A nanobody against a LytTR-type domain from Paenibacillus

A loop tryptophan, flanked by a valine and a cysteine, is the most distinctive residue of this site on an HTH LytTR-type domain-containing protein from Paenibacillus. Structures and binding effects here are all model predictions, and experiments might show something different.

Target: MYVSVTRSVEGIGMESIHVDDILFLETSQSRILVHTKDGVYYVPNTLERWMRAFGSIGQQFEMVDRCSIANLNRVRRIDPVWCRLYFDDNPSEGAKPCNVARSHYRKVANKIEEIRKA

Starting nanobody: QVQLVESGGGLVQAGGSLRLSCAASGYTSSIDRMGWFRQAPGKEREGVAAMYIDSGTTLYADSVKGRFTISRDKGKNTVYLQMDSLKPEDTATYYCAADLKLGDGSYADQWGQGTQVTVSS

Co-folded model of the target and the binder:
Amino acid sequence: MYVSVTRSVEGIGMESIHVDDILFLETSQSRILVHTKDGVYYVPNTLERWMRAFGSIGQQFEMVDRCSIANLNRVRRIDPVWCRLYFDDNPSEGAKPCNVARSHYRKVANKIEEIRKA
Amino acid sequence: QVQLVESGGGLVQAGGSLRLSCAASGYTSSIDRMGWFRQAPGKEREGVAAMYIDSGTTLYADSVKGRFTISRDKGKNTVYLQMDSLKPEDTATYYCAADLKLGDGSYADQWGQGTQVTVSS
């Protein structure tokens, strides 16, 4: 499945990205940012609508914060002390982690473990 | 706009103690939490200890529970890591870290330069 995204909030620079390349989405100032390994893009709608859309095609996106959803299939490591998801085996290269709210951490960590065992 | 400066690393014998300090300056009101990560050669950087600044809640890695204590100077934006009963496997570069809540509601990480801790047997 491909997702139509833009390079700017004004809708300029329309591109298509594959859903498997999405690491996480977050809301910032009434906009939705789409984080990939190669950059950040913008999409319309709400996080709840995007999570329902991804779920309908079998993608394992999970609400990790009131303002963020994460692609659990792309998670490489978790850090329980800082409640973070990493999408890269080598975080020292400046890869941006996804923060998980403490109240969501146990559920998110359990789901990641289930995915790894399936 | 937040700067973190670590100090207190060094060489110590196994069973010994060290105390790391991390002083924050700049727009410190944006700091949500502070603490430490560590990285040994050939290993991934791992969280060691964290403190939520508003509540004072602390979290520790299982490998350091009961030996390390994170604390803060209430009158300053300085956090400390007291490291007791040190083991050779604690040898690493220790990085102070802060998680900043920005004005737009997003988060950014701030890192210190790192301080070397070496524990000899």

Numbering is sequential along each chain and follows no antibody scheme. Initially, the binder's Arg33, Phe37, Ala50 and Ala97 surround the target's Trp82. Every change is to the binder, and each variant is compared with the parent, the best design so far.

In the G35I+A50S variant, predicted recognition of the target is far poorer, with no reliable pose. The binder's Gly35 (CDR1) grazes the target's Trp82, and Ala50 (CDR2) rests against it. Isoleucine may crowd the ring, while serine offers it a less hydrophobic surface.

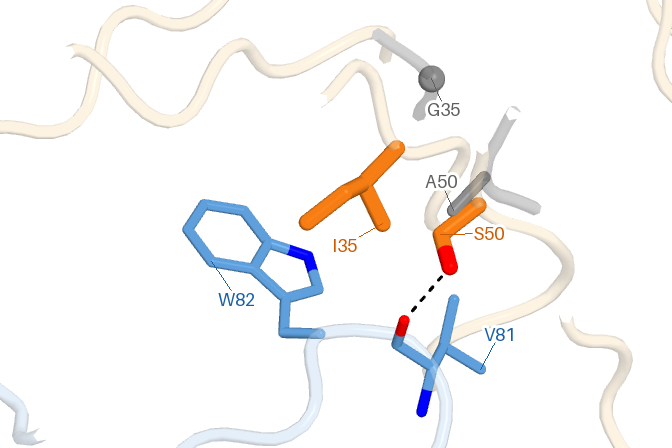
G35I+A50S beside the target's Val81 and Trp82, with old side chains gray, new ones orange and target residues blue. Dashes in these pictures mark polar contacts in a single prediction; a bond that most other predictions lack is treated as absent in the text.

Carrying Y52F+L59P, the modeled complex appears more stable than the parent. In CDR2, Phe52 keeps the target's Arg102 and adds Cys83, a nonpolar neighbor that may suit a ring without a hydroxyl. Pro59 keeps the target's Val81 and adds Arg102. The binder's Arg33 and Trp36 also gain hydrogen bonds to the target's backbone, though Gly47 loses its bond to the target's Asp79. This variant becomes the parent.

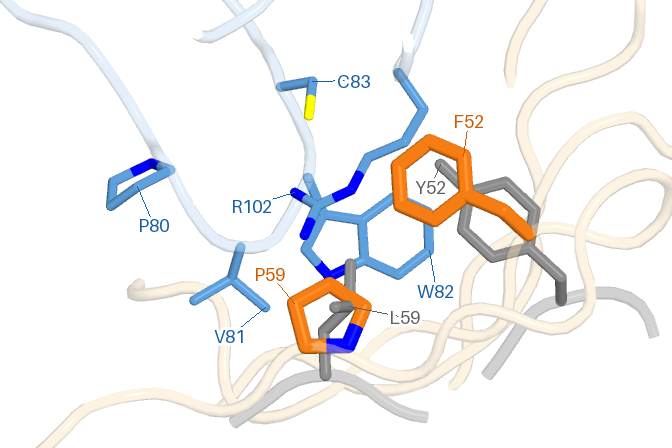
Y52F+L59P with the target's Val81, Cys83 and Arg102.

When R33K+D99M+Y107D is modeled, the complex is essentially unaffected. Lys33 still holds the target's Trp82 but trades backbone hydrogen bonds at Cys83 and Val100 for a bond to Asn99. In CDR3, Met99 replaces a salt bridge to the target's Arg84 with packing, and Asp107 hydrogen-bonds to the target's Asn99 but approaches the like-charged Glu26. Gains and losses may cancel, and the parent stays.

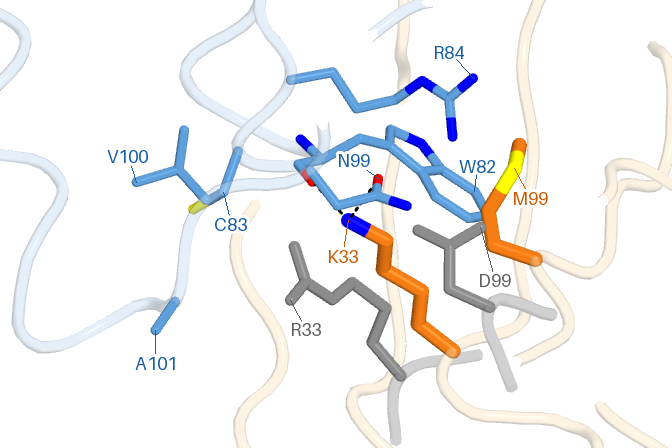
R33K+D99M with the target's Trp82, Arg84 and Asn99.

A50L+P59D is predicted to be unfavorable for binding. The pose shifts, and both binder positions lose the target's Val81: Leu50 lies against Trp82 and Arg102, while Asp59 bonds to the Arg102 backbone. Added bulk and charge probably fit poorly beside the valine.

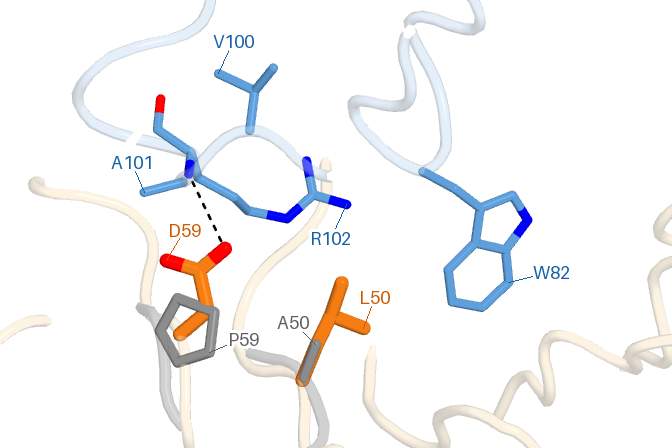
A50L+P59D near the target's Trp82 and Arg102, with the old binder laid onto the new pose.

According to the prediction, F52Y+P59L+D99L makes the binder much worse at holding the target. Restoring the original CDR2 costs position 52 its contact with the target's Cys83, and position 59 its contact with Arg102. Leu99 leaves the target's Trp82 and Arg84 for Asn99, and the binder's Lys101 loses its salt bridge to the target's Asp65. These losses may add up.

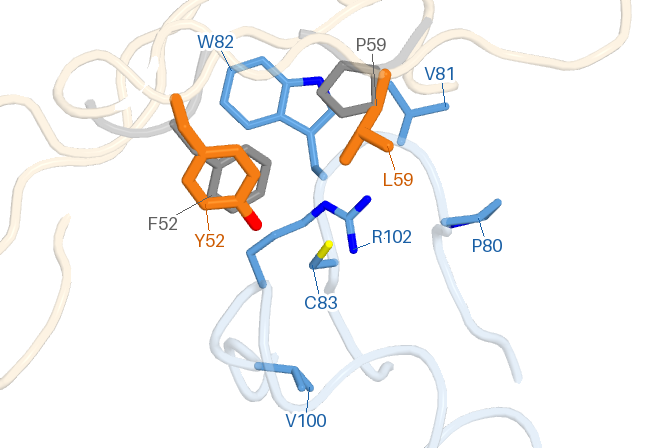
F52Y+P59L with the target's Val81, Cys83 and Arg102.

The model says D99L+K101R+D109E, all in CDR3, strengthens the interface. Leu99 gives up the salt bridge to the target's Arg84 but stays against Trp82, while Glu109 preserves its own position's bridge to Arg84. Arg101 retains the pairing with the target's Asp65 and now lies against Arg66, despite their like charges. The binder's Tyr107 also settles against Asp65. Extra packing with both charge pairings maintained may explain the gain, and all three changes are carried forward.

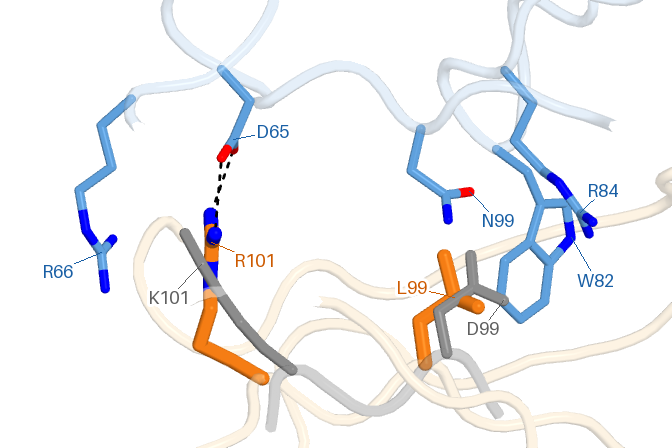
D99L+K101R with the target's Asp65, Arg66, Trp82 and Arg84.

In the G35Y+D104P variant, computed recognition is far poorer, and no dependable pose emerges. Tyrosine may be too large beside the target's Trp82. The parent's Asp104 (CDR3) touches the target's Ser28 and Gln29 and bonds to the Gln29 backbone, an arrangement proline could disrupt.

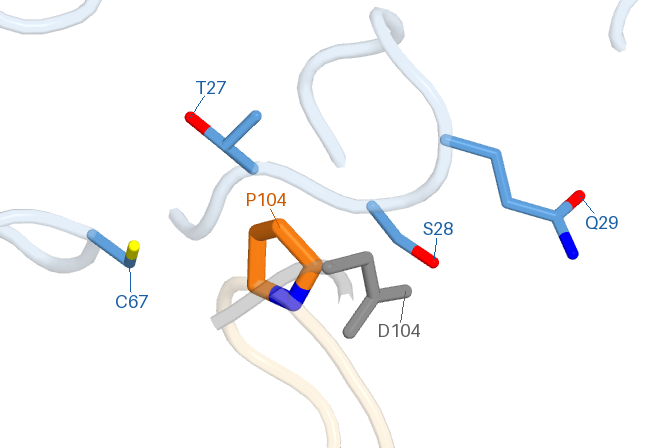
D104P near the target's Ser28 and Gln29.

Carrying R33N+L102D+Y107E, the predicted complex appears much less stable and has no trustworthy pose. Asparagine is probably too short to copy the binder's Arg33, which reaches the target's backbone at Trp82 and Val100. Glu107 puts an acid where tyrosine bonds to the target's Asp65. The binder's Leu102 has no steady contact to lose.

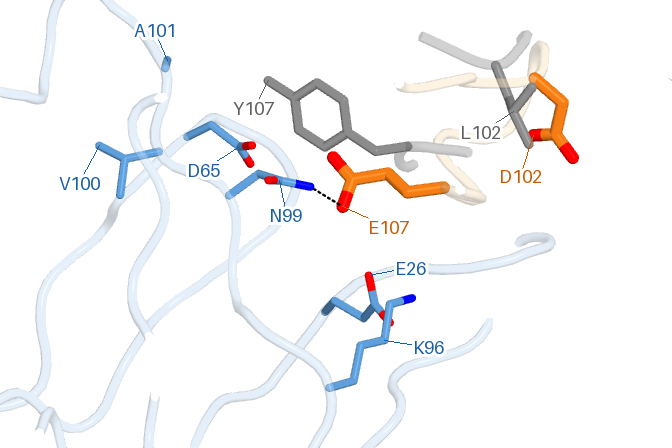
L102D+Y107E near the target's Glu26, Asp65 and Asn99.

When S106F+E109N is modeled, stability is about the same. The binder's Ser106 hardly reaches the target, whereas Phe106 lies against the target's Asp65 and Asn99, and Tyr107 loses its packing on Asp65. Asn109 reduces the salt bridge with the target's Arg84 to a hydrogen bond. These look like even trades, and the parent stays.

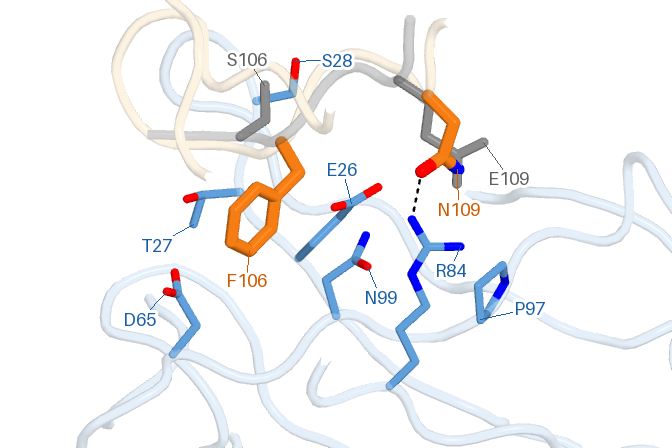
S106F+E109N with the target's Asp65, Arg84 and Asn99.

P59L+A97M is predicted to be favorable for binding. Leu59 spans the target's Val81 and Arg102, where this parent's proline touches only Val81. Met97 (CDR3) offers the target's Trp82 a longer, flexible nonpolar side chain than alanine. The framework's Glu44 trades a salt bridge to the target's Arg77 for contact with Asn90. Fuller packing is a plausible cause, and this variant becomes the parent.

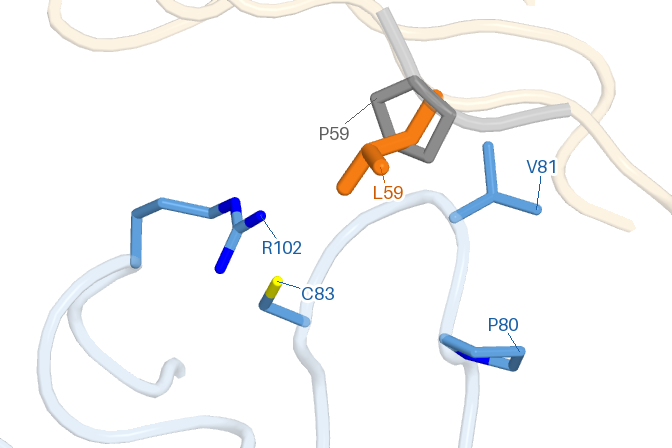
P59L with the target's Val81 and Arg102.

According to the prediction, R33I+L59V makes the binder far worse at holding the target, with no convincing pose. Isoleucine cannot make the arginine's hydrogen bonds to the target's backbone, and valine may be too short to span Val81 and Arg102.

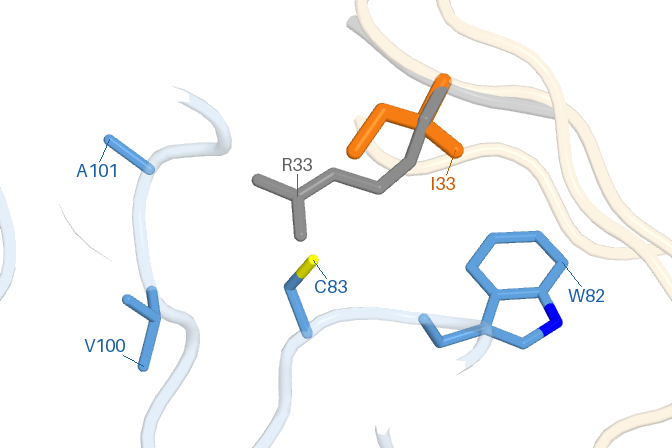
R33I near the target's Trp82 and Val100, with the variant laid onto the parent's pose.

The model says L59I+L99T greatly weakens the interface. Ile59 keeps the leucine's partners. Thr99 swaps packing on the target's Asn99 for a hydrogen bond to Trp82, and the binder's Glu44 moves from the target's Asn90 and Pro91 to Arg77. These contacts do not explain so large a drop.

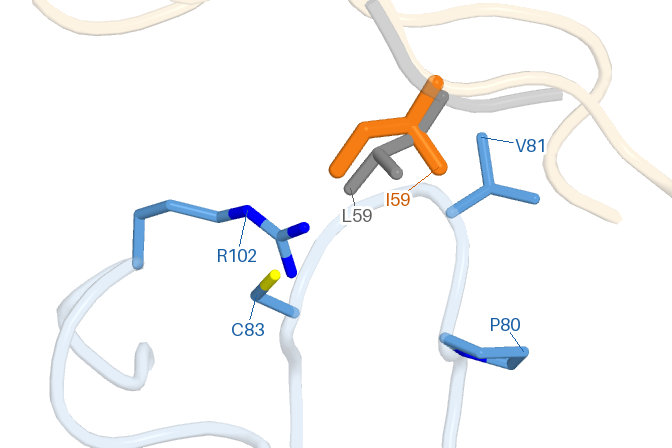
L59I with the target's Val81 and Arg102.

In the A50V+F52I+L59V variant, predicted recognition is much poorer. Val50 keeps the alanine's partners, but Ile52 loses the target's Cys83 and Val59 loses Arg102. The shorter side chains at 52 and 59 seem unable to cover this patch.

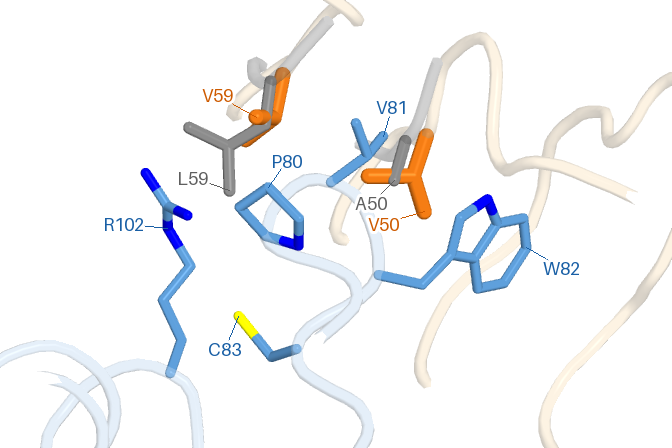
A50V+L59V with the target's Val81, Trp82 and Arg102.

Carrying M34F+L99E, the modeled complex appears far less stable. The binder changes pose, with Glu99 leaving the target's Asn99 to pair with the target's Arg52. The binder's Met34 only brushes Trp82 and Phe34 has no steady contact, so the ring may instead disturb the nanobody's core.

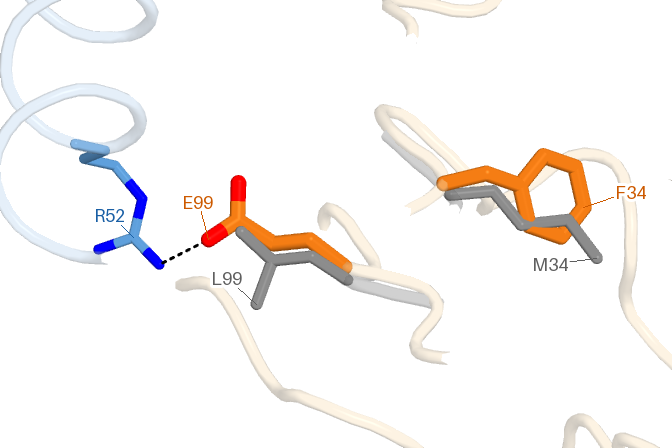
M34F+L99E and the target's Arg52, with the old binder laid onto the new pose.

When R33K+G105R is modeled, the complex is strongly destabilized. Lys33 holds the target's Trp82 but loses the Val100 backbone. Arg105 (CDR3), replacing a glycine that scarcely meets the target, touches the target's Cys67 and brings positive charge near Arg66. Since lysine was tolerated in an earlier combination, suspicion falls more on Arg105.

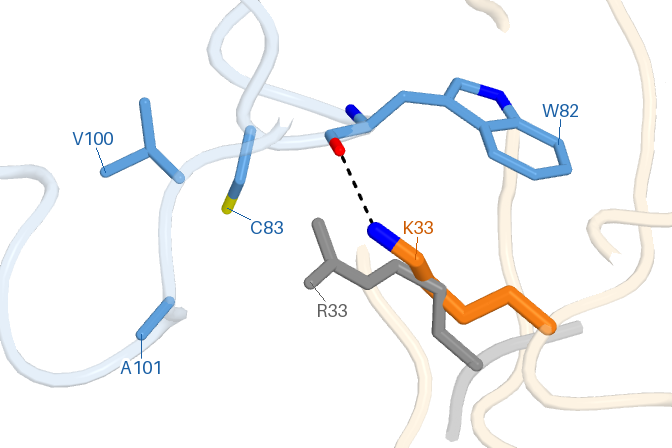
R33K with the target's Trp82 and Val100.

R33Y+G35M+S106Q is predicted to be highly unfavorable for binding. Tyr33 and Met35 abandon the target's Trp82 for a different surface, around its Arg52, Ser56 and Ile57, and Gln106 makes no lasting contact. The bulkier CDR1 probably no longer accommodates the tryptophan.

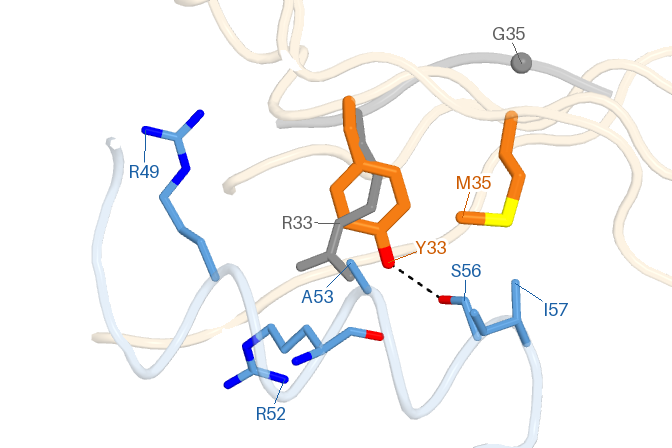
R33Y+G35M near the target's Arg52, Ser56 and Ile57, with the old binder laid onto the new pose.

According to the prediction, A50I+T57G makes the binder much worse at holding the target. Ile50 still meets the target's Val81 and Trp82, and position 57 (CDR2) still just skims Arg102. Only the contact between the binder's Phe52 and the target's Cys83 disappears, so crowding or a looser loop is a tentative explanation.

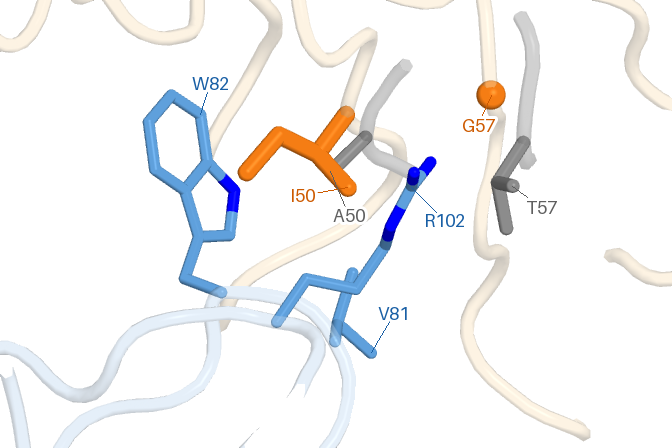
A50I+T57G with the target's Val81, Trp82 and Arg102.

The model says F52V+E109Q sharply weakens the interface. Val52 keeps the target's Arg102 but misses Cys83, and Gln109 exchanges the Arg84 salt bridge for a hydrogen bond. Because a neutral residue at 109 was tolerated earlier, losing the ring is the likelier cause.

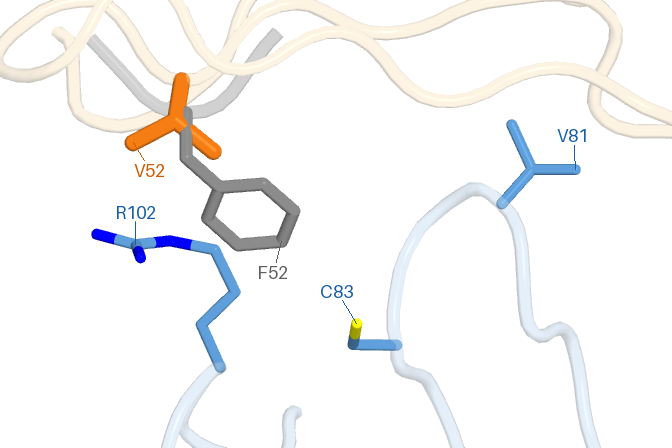
F52V with the target's Cys83 and Arg102.

The best design overall is the P59L+A97M variant, predicted to bind far better than the start, with a confidently modeled interface. Its net changes are Y52F+A97M+D99L+K101R+D109E.

Final nanobody: QVQLVESGGGLVQAGGSLRLSCAASGYTSSIDRMGWFRQAPGKEREGVAAMFIDSGTTLYADSVKGRFTISRDKGKNTVYLQMDSLKPEDTATYYCMALLRLGDGSYAEQWGQGTQVTVSS

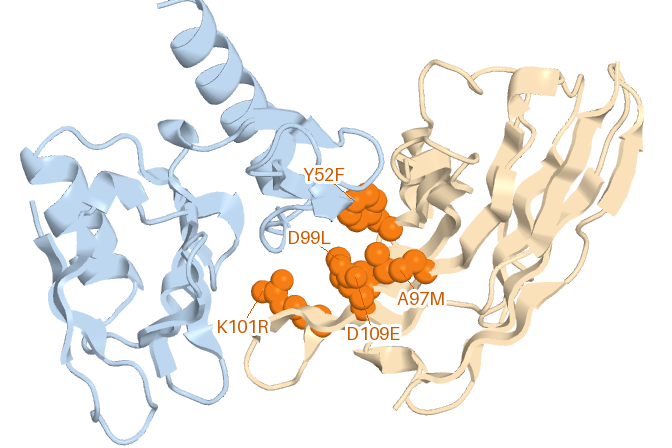
The final complex, with the target pale blue, the binder pale orange and side chains that differ from the start as orange spheres.

Every variant combines changes, so preferences at single positions are inferred. The predictions favor enclosing the target's Trp82 with the binder's Arg33, Phe37 and Met97, keeping Gly35 and Ala50 small, and preserving hydrogen bonds to the target's backbone. The target's Val81, Cys83 and Arg102 suit phenylalanine at binder position 52 and leucine or proline at 59.

Around that center, the predictions favor the binder's Leu99 against the target's Asn99, Arg101 and Tyr107 toward Asp65, Asp104 at Ser28 and Gln29, and Glu109 opposite Arg84, although that last charge appears negotiable. The binder's Glu44 adds contacts along the target's Asn90 to Ser92. Variants fare poorly in the predictions when they enlarge binder positions 35 or 50, put an uncharged residue at 33, place valine or isoleucine at 52 or 59, or add further positive charge near the target's Arg66.